The target is the osmotically inducible protein OsmC from Actinomycetes: MAEAYGVVVSAGSLRSSSDEAWRLPHRWTDEGVAVEAAFTGAHLLHLAAAGCVLNDVYREATRLGTALAGVRVSAQGGFDDEWASTGVTYVVEVDTGASSDEVARLLAVVDQVAEIPRAIRAGAPVTRTAEPGAQG

The starting design is a 64-residue minibinder: MRLVYESDTLRFDDRDYLIVFAYERQPDGTLRPLPPRVYPLGGAPPNSGEFEAAVARVIARRLR

Co-folded model of the target and the binder:
Amino acid sequence: MAEAYGVVVSAGSLRSSSDEAWRLPHRWTDEGVAVEAAFTGAHLLHLAAAGCVLNDVYREATRLGTALAGVRVSAQGGFDDEWASTGVTYVVEVDTGASSDEVARLLAVVDQVAEIPRAIRAGAPVTRTAEPGAQG
Amino acid sequence: MRLVYESDTLRFDDRDYLIVFAYERQPDGTLRPLPPRVYPLGGAPPNSGEFEAAVARVIARRLR
Repeated sequence: MAEAYGVVVSAGSLRSSSDEAWRLPHRWTDEGVAVEAAFTGAHLLHLAAAGCVLNDVYREATRLGTALAGVRVSAQGGFDDEWASTGVTYVVEVDTGASSDEVARLLAVVDQVAEIPRAIRAGAPVTRTAEPGAQG
Repeated sequence: MRLVYESDTLRFDDRDYLIVFAYERQPDGTLRPLPPRVYPLGGAPPNSGEFEAAVARVIARRLR
């Protein structure tokens, strides 16, 4: 069975208590985020997606006035025999007093606007520059 | 309350639709399915039996 390189980002009431989680400051929560991942390219790809989604959930909830006690986003995906990604999937869990319909609408917006999942769907070009500092 | 979400896409008549699957996490850790929601990307969903059948196939694939 192919490895899925799964990661989890969590905050608020759903923040992981694992001793192995990375603890990082977080714009949207005072306590910060917990990250359960490994430092490999595959895990980091999935972490970029999960982190972007988690942050966009907080941003959109703030815009809509939806109260969230906590958020957990997991992401994973496989690679074929030539090491091409076969897809990235993510799951969102929220702890909230809002209705399931309100949250579903919020998450539908997040899926459409979240920039890292969009970049992955589009296959953003990646180039290497020859000159240090010229990227500025 | 703890709500868990995943989604899938459906292409129908050259348009994309997002199908959001929702679950309520129970105190024992299990997930209870809630009715899925369909969100069109620009306009109302088609009112047709063919569209409803396409949605039903996506739902059945995930709940088998």

The site is a target strand, Tyr90 to Thr96, and the adjoining helix, Ser100 to Gln112. The binder's first strand pairs with that strand through the backbones of Met1, Leu3 and Tyr5, while side chains from its sheet lie against the helix. Residues numbered above 64 always belong to the target, and the others to the binder unless stated. Structures and binding outcomes alike are computational predictions, not measurements. Each variant is compared with the reference, the best design up to that point.

The first variant has phenylalanine in place of Tyr39, which lies against the target's Ala104, Arg105 and Ala108 and hydrogen-bonds to the Arg105 backbone. This is predicted to improve binding and becomes the reference. The ring keeps all three neighbors, suggesting that its packing matters more than the hydroxyl's bond.

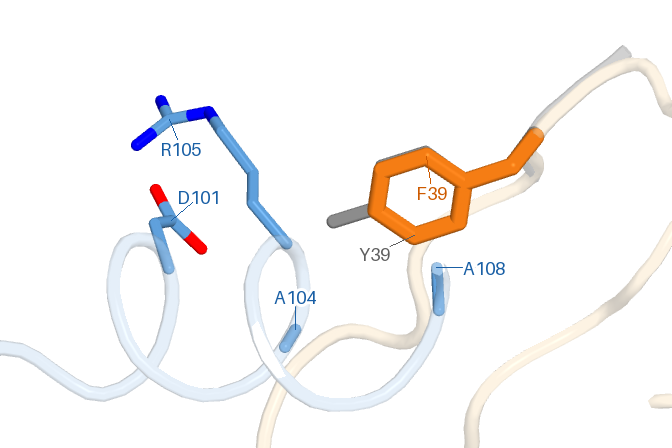
Phenylalanine (orange) in place of Tyr39 (gray), with target Asp101, Ala104, Arg105 and Ala108 (blue). Each close-up shows one of several predicted models, with close polar atoms joined by dashes; the text follows the consensus of the predictions, so the two can differ.

Next comes valine in place of Tyr5, which pairs with target Val92, rests on Val103, Ala104 and Leu107, and hydrogen-bonds to the Ser100 backbone. The predicted loss is large. The binder can no longer be placed reliably, perhaps because valine is too short to reach along the helix.

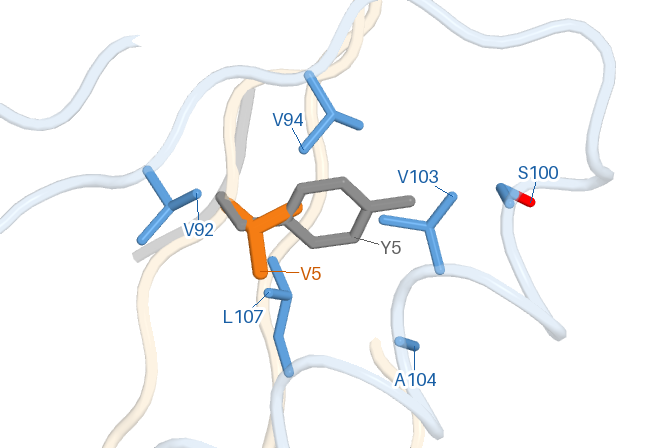
Valine in place of Tyr5, with target Ser100, Val103, Ala104 and Leu107.

Leucine in place of Tyr5 is paired with valine in place of Arg2, which touches the target's Leu14 and forms a salt bridge with Glu93. Predicted affinity is lower. Leu5 keeps the hydrophobic contacts but lacks the Ser100 bond, and Val2 trades arginine's partners for Asp95. Either lost polar interaction could be responsible.

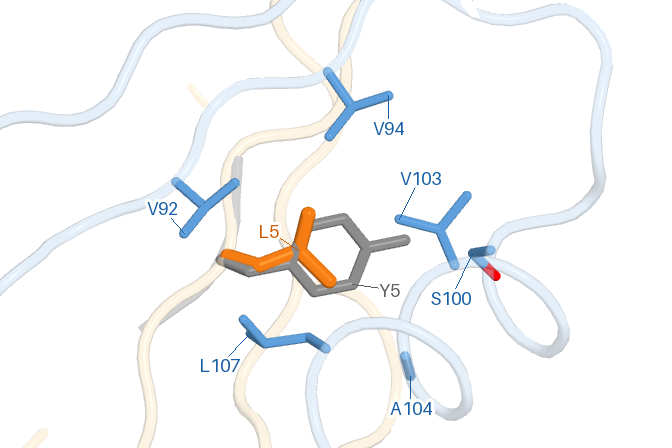
Leucine in place of Tyr5, with target Ser100, Val103, Ala104 and Leu107.

Lysine goes in place of Arg37, which forms a salt bridge with target Asp101 but sits near the positive Arg105. Predicted binding is essentially unchanged, and arginine stays. Lysine keeps the bridge and avoids Arg105, so either cation seems to serve.

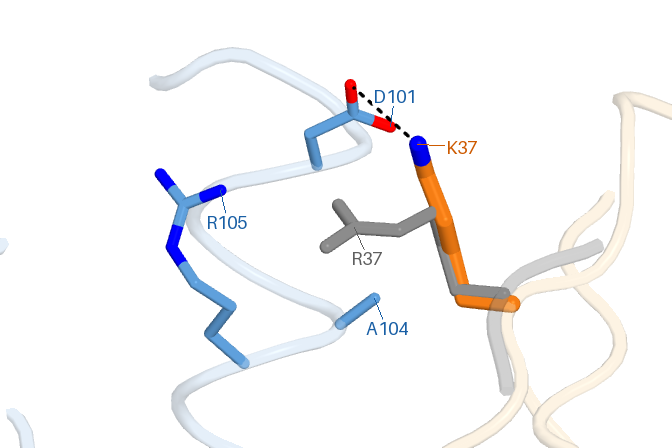
Lysine in place of Arg37, with target Asp101 and Arg105.

The next variant changes two residues that contact target Glu93, with aspartate in place of Arg2 and tyrosine in place of Val4. It is predicted to bind far more weakly, and no dependable complex emerges. Aspartate may repel Glu93 and tyrosine may crowd it, but their effects cannot be separated.

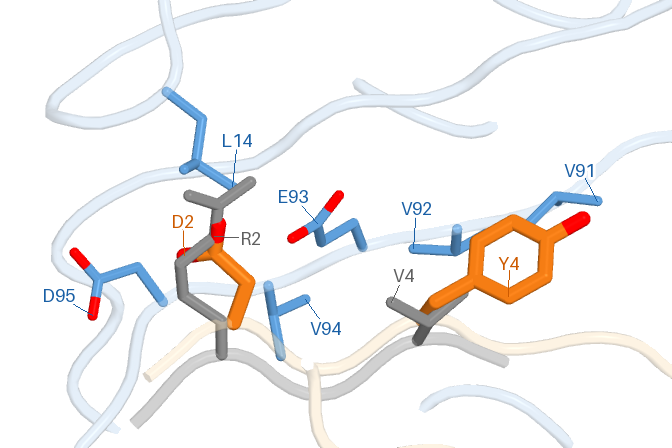
Aspartate in place of Arg2 and tyrosine in place of Val4, laid onto the reference pose, with target Leu14 and Glu93.

Three replacements come together: arginine in place of Met1, whose backbone pairs with target Thr96, and, against the helix, valine in place of Tyr5 and tyrosine in place of Phe39. The result is a predicted loss. Strand pairing survives and Tyr39 packs as phenylalanine does, but Val5 reaches only Leu107 on the helix, which is the likeliest cost.

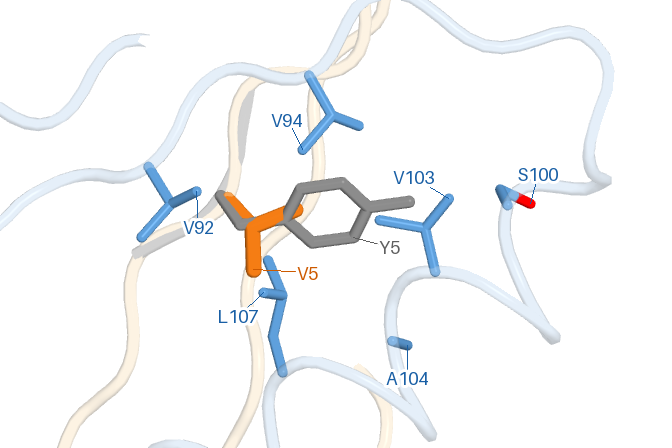
Valine in place of Tyr5, with target Val92, Val103 and Leu107.

Valine in place of Tyr5 now accompanies glutamine in place of Leu18, a neighbor of target Ala108 and Asp111. The pair is predicted to impair binding. Gln18 keeps both neighbors and adds a hydrogen bond to the Ala108 backbone, apparently too little to offset position 5 letting go of Ser100, Val103 and Ala104.

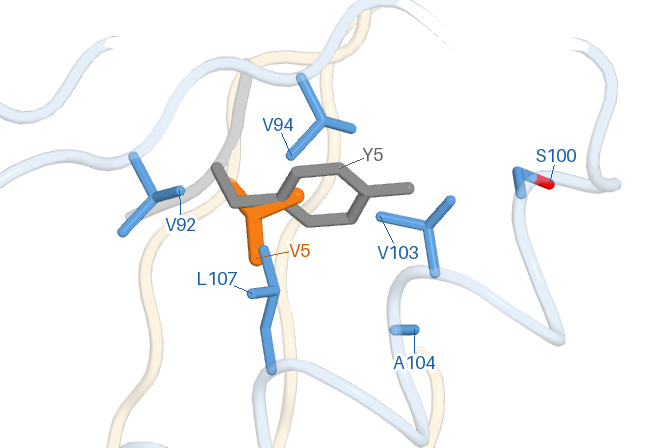
Valine in place of Tyr5, with target Ser100, Val103 and Ala104.

Glutamine in place of Tyr5 comes with arginine in place of Glu6, which only grazes target Tyr90 and Val91. Predicted affinity is much lower, with no trustworthy structure to inspect. A polar glutamine probably suits the hydrophobic patch under the ring poorly, though arginine may contribute.

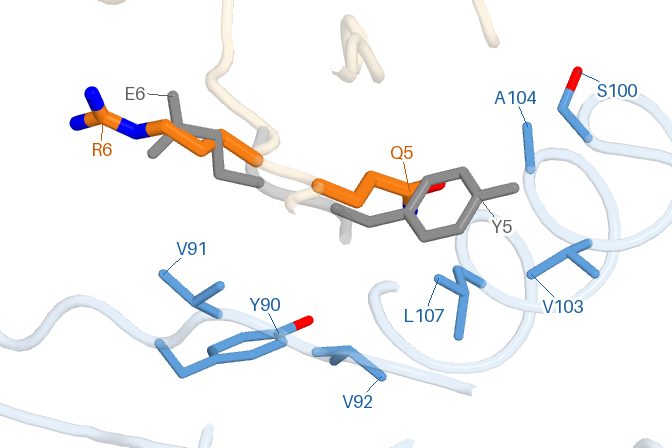
Glutamine in place of Tyr5 and arginine in place of Glu6, laid onto the reference pose, with target Tyr90, Val91 and Leu107.

Another variant has arginine in place of Met1, isoleucine in place of Ser7 and glutamine in place of Arg64. Met1 pairs with target Thr96, Ser7 brushes Asp111, and Arg64 has no lasting contact. This is predicted to bind more tightly, and all three replacements carry forward. Arg1 keeps the pairing, Gln64 stays free, Ile7 settles against Leu107 and Asp111, and Glu6 now rests on Val91. Isoleucine plausibly extends the hydrophobic contact along the helix, although its share is not isolated.

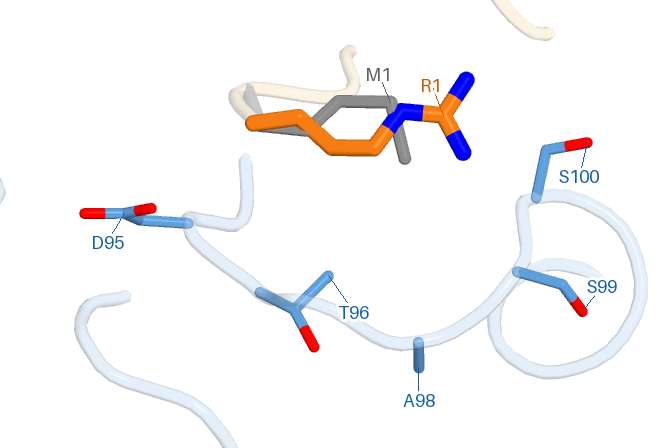
Arginine in place of Met1, with target Asp95 and Thr96.

Then come lysine in place of Leu3, methionine in place of Val20 and asparagine in place of Leu34. Leu3 pairs with target Val94 and leans on Ser100, Val20 touches Ala104, and Leu34 just reaches Ser100. A large predicted loss follows, and the binder's position becomes uncertain. Added charge or bulk may disturb the close fit at the start of the helix.

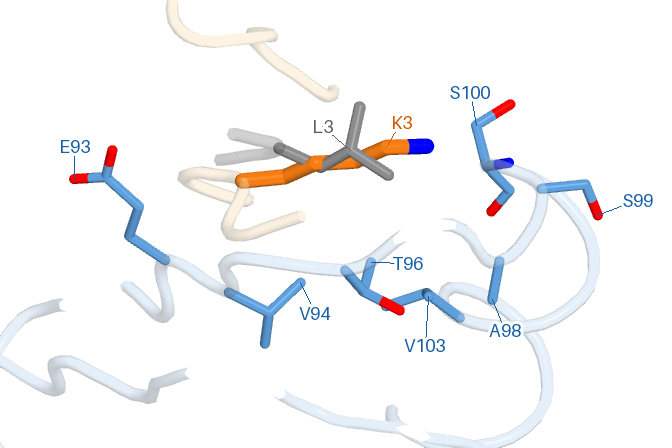
Lysine in place of Leu3, laid onto the reference pose, with target Val94, Ser100 and Val103.

Histidine in place of Leu3 and tryptophan in place of Tyr5 alter two strand-pairing residues that both contact target Ser100. Together they are predicted to impair binding severely. Without a credible complex, I can only suspect that these rings fit badly between the target's strand and helix.

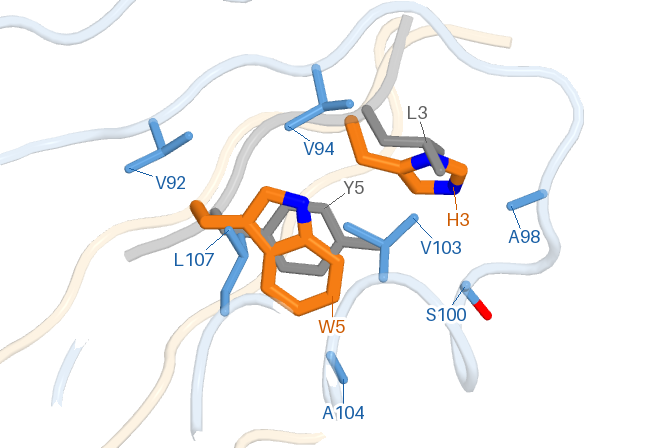
Histidine in place of Leu3 and tryptophan in place of Tyr5, with target Val94, Ser100 and Val103.

Valine goes in place of Leu41, a loop residue touching target Gln112, and glutamine in place of Arg62, which sits in the binder's helix without a regular target partner. Predicted affinity is higher, making this the reference. Val41 still touches Gln112 and Gln62 gains no partner, so the contacts do not explain the gain.

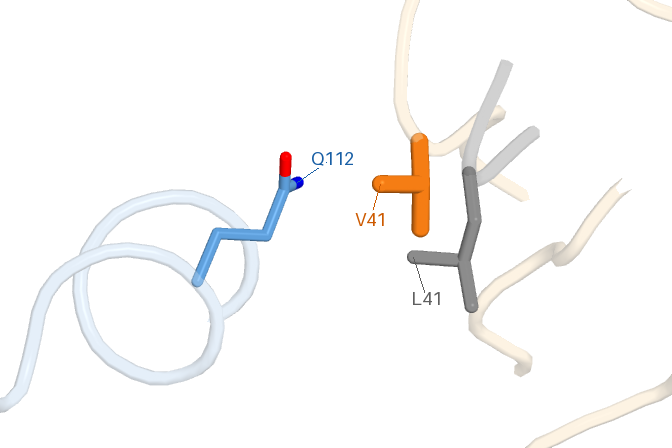
Valine in place of Leu41, with target Gln112.

Methionine in place of Tyr5 is combined with asparagine in place of Arg25, a salt-bridge partner of target Glu93. The variant is predicted to bind more weakly. Met5 covers the hydrophobic patch without bonding to Ser100, and Asn25 offers Glu93 only a neutral hydrogen bond. As with the Leu5 variant, the hydroxyl and a salt bridge disappear together, and either may matter.

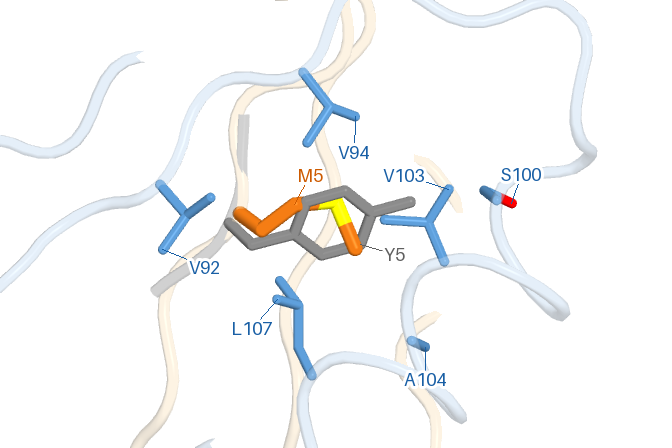
Methionine in place of Tyr5, with target Ser100, Val103, Ala104 and Leu107.

Valine in place of Tyr5 is next tried with proline in place of Ala44, a loop residue with no sustained target contact. This gives a predicted loss. Pro44 makes no contact either, and Val5 keeps only Leu107 on the helix, which points toward the missing ring.

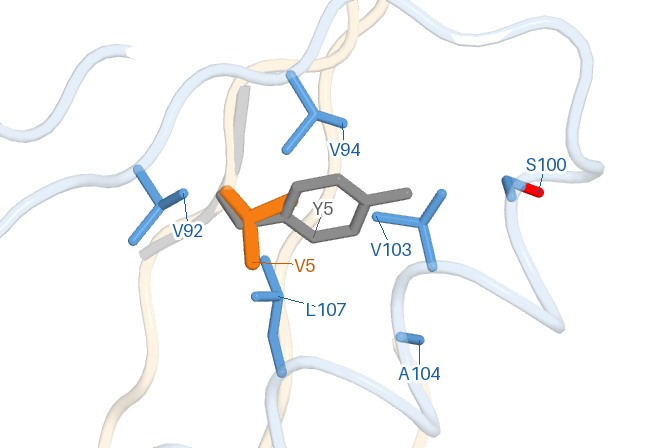
Valine in place of Tyr5, with target Val92, Ala104 and Leu107.

On the same reference, valine alone goes in place of the helix-facing Tyr5. Predicted affinity is lower, so the loss does not require proline. Unlike the earlier single replacement, this one yields a defined complex, with Val5 paired to target Val92 and touching Leu107. Leu3 picks up Val103 and Arg2 picks up Asp95, seemingly without making up for tyrosine.

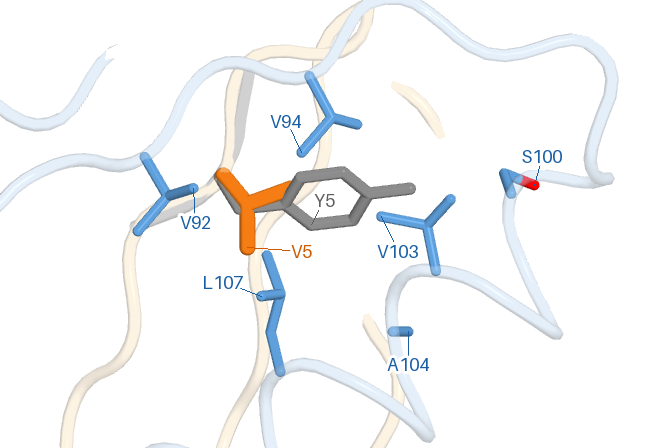
Valine in place of Tyr5, with target Val92, Val103 and Leu107.

Valine in place of Ala22, in the second strand, and leucine in place of Pro45, in a loop, change two residues with no persistent target contact. The outcome is a predicted gain, and both join the reference. Val22 skims target Ser100, Leu45 remains unengaged, and Leu18 loses Asp111. The contacts offer little explanation, though valine's preference for strands might steady the sheet.

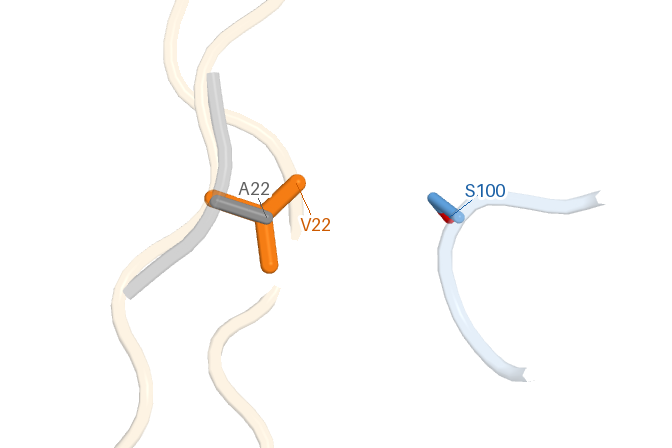
Valine in place of Ala22, with target Ser100.

Lysine goes in place of Leu3, beside target Ser100, and valine in place of Ile7, against Leu107 and Asp111. These are predicted to impair binding. Lys3 retains leucine's contacts, but Val7 falls short of Leu107, and Tyr5 shifts toward Val94, losing Ala104 and its Ser100 bond. Both the shorter side chain and the disturbed tyrosine could contribute.

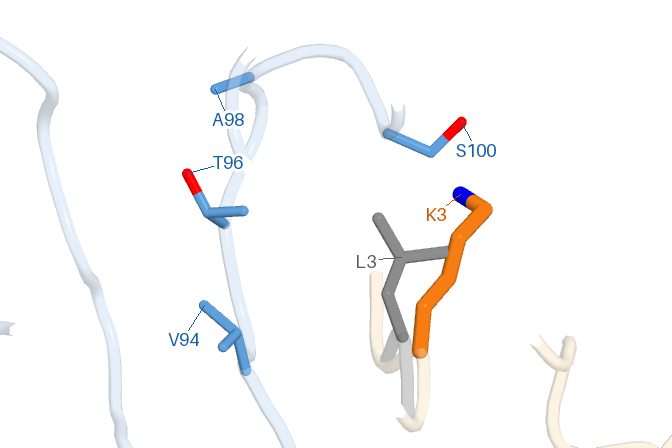
Lysine in place of Leu3, with target Val94 and Ser100.

Arginine in place of Leu18, which now lies on target Ala108 and Gln112, comes with threonine in place of Leu34, in glancing contact with Ser100. The variant is predicted to bind more weakly. Arg18 gains a salt bridge and a backbone hydrogen bond with Asp111 but approaches the target's Arg121, while Thr34 disengages and Tyr5 loses its Ser100 bond. Repulsion and that lost bond may outweigh the new interactions.

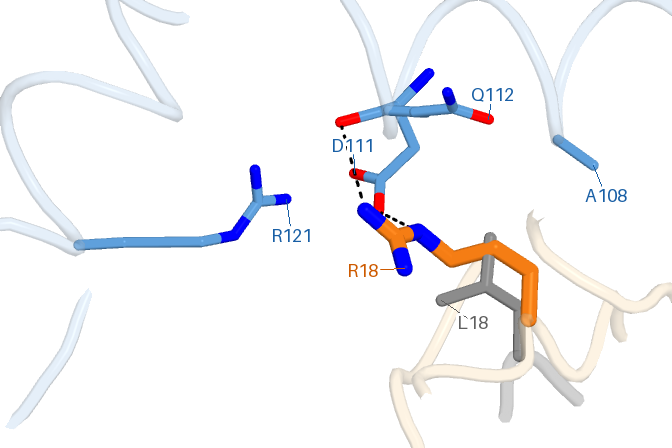
Arginine in place of Leu18, with target Ala108, Asp111, Gln112 and Arg121.

Serine in place of Thr9, which has no stable target contact, accompanies tyrosine in place of Phe39, on Ala104, Arg105 and Ala108. Predicted affinity is about level, and the reference stands. Tyr39 regains its bond to the Arg105 backbone without evident benefit, so phenylalanine's earlier advantage may depend on context.

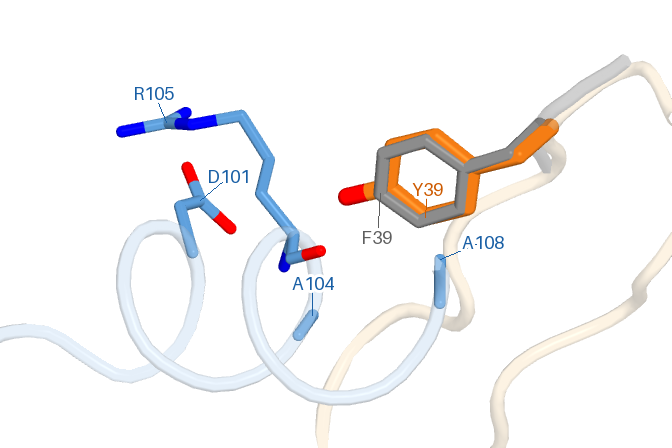
Tyrosine in place of Phe39, with target Ala104, Arg105 and Ala108.

The best design overall is the reference that introduces Val22 and Leu45: RRLVYEIDTLRFDDRDYLIVFVYERQPDGTLRPLPPRVFPVGGALPNSGEFEAAVARVIARQLQ

It also carries Arg1, Ile7, Phe39, Val41, Gln62 and Gln64. Its interface is modelled with confidence, and it is predicted to bind far more tightly than the starting design.

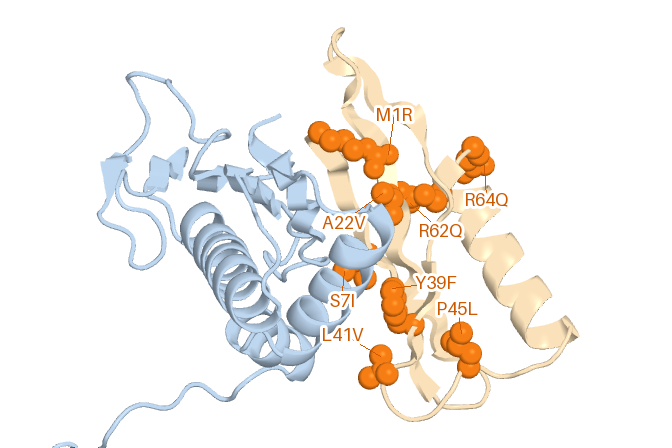
The final complex, with the target pale blue, the binder pale orange and side chains that differ from the start as orange spheres.

The predictions favor a binder that extends the target's sheet, pairing positions 1, 3 and 5 with Thr96, Val94 and Val92, and covers the helix with mostly hydrophobic side chains. The clearest preference is for tyrosine at 5, whose ring spans Val103, Ala104 and Leu107 while its hydroxyl reaches Ser100. An aromatic ring at 39 covers Ala104 to Ala108 and needs no hydroxyl. Leucine at 3 and 18, isoleucine at 7 and valine at 20, 22 and 41 complete the favored surface, though that evidence comes from combined replacements. Around it, the favored designs keep arginine at 2 and 25 for Glu93, and either arginine or lysine serves at 37 for Asp101. The predictions argue against replacing Tyr5 and, more tentatively, against polar or charged side chains at 3 and 18 or an acid facing Glu93. An added hydrogen bond or salt bridge is no assurance of higher predicted affinity at this site.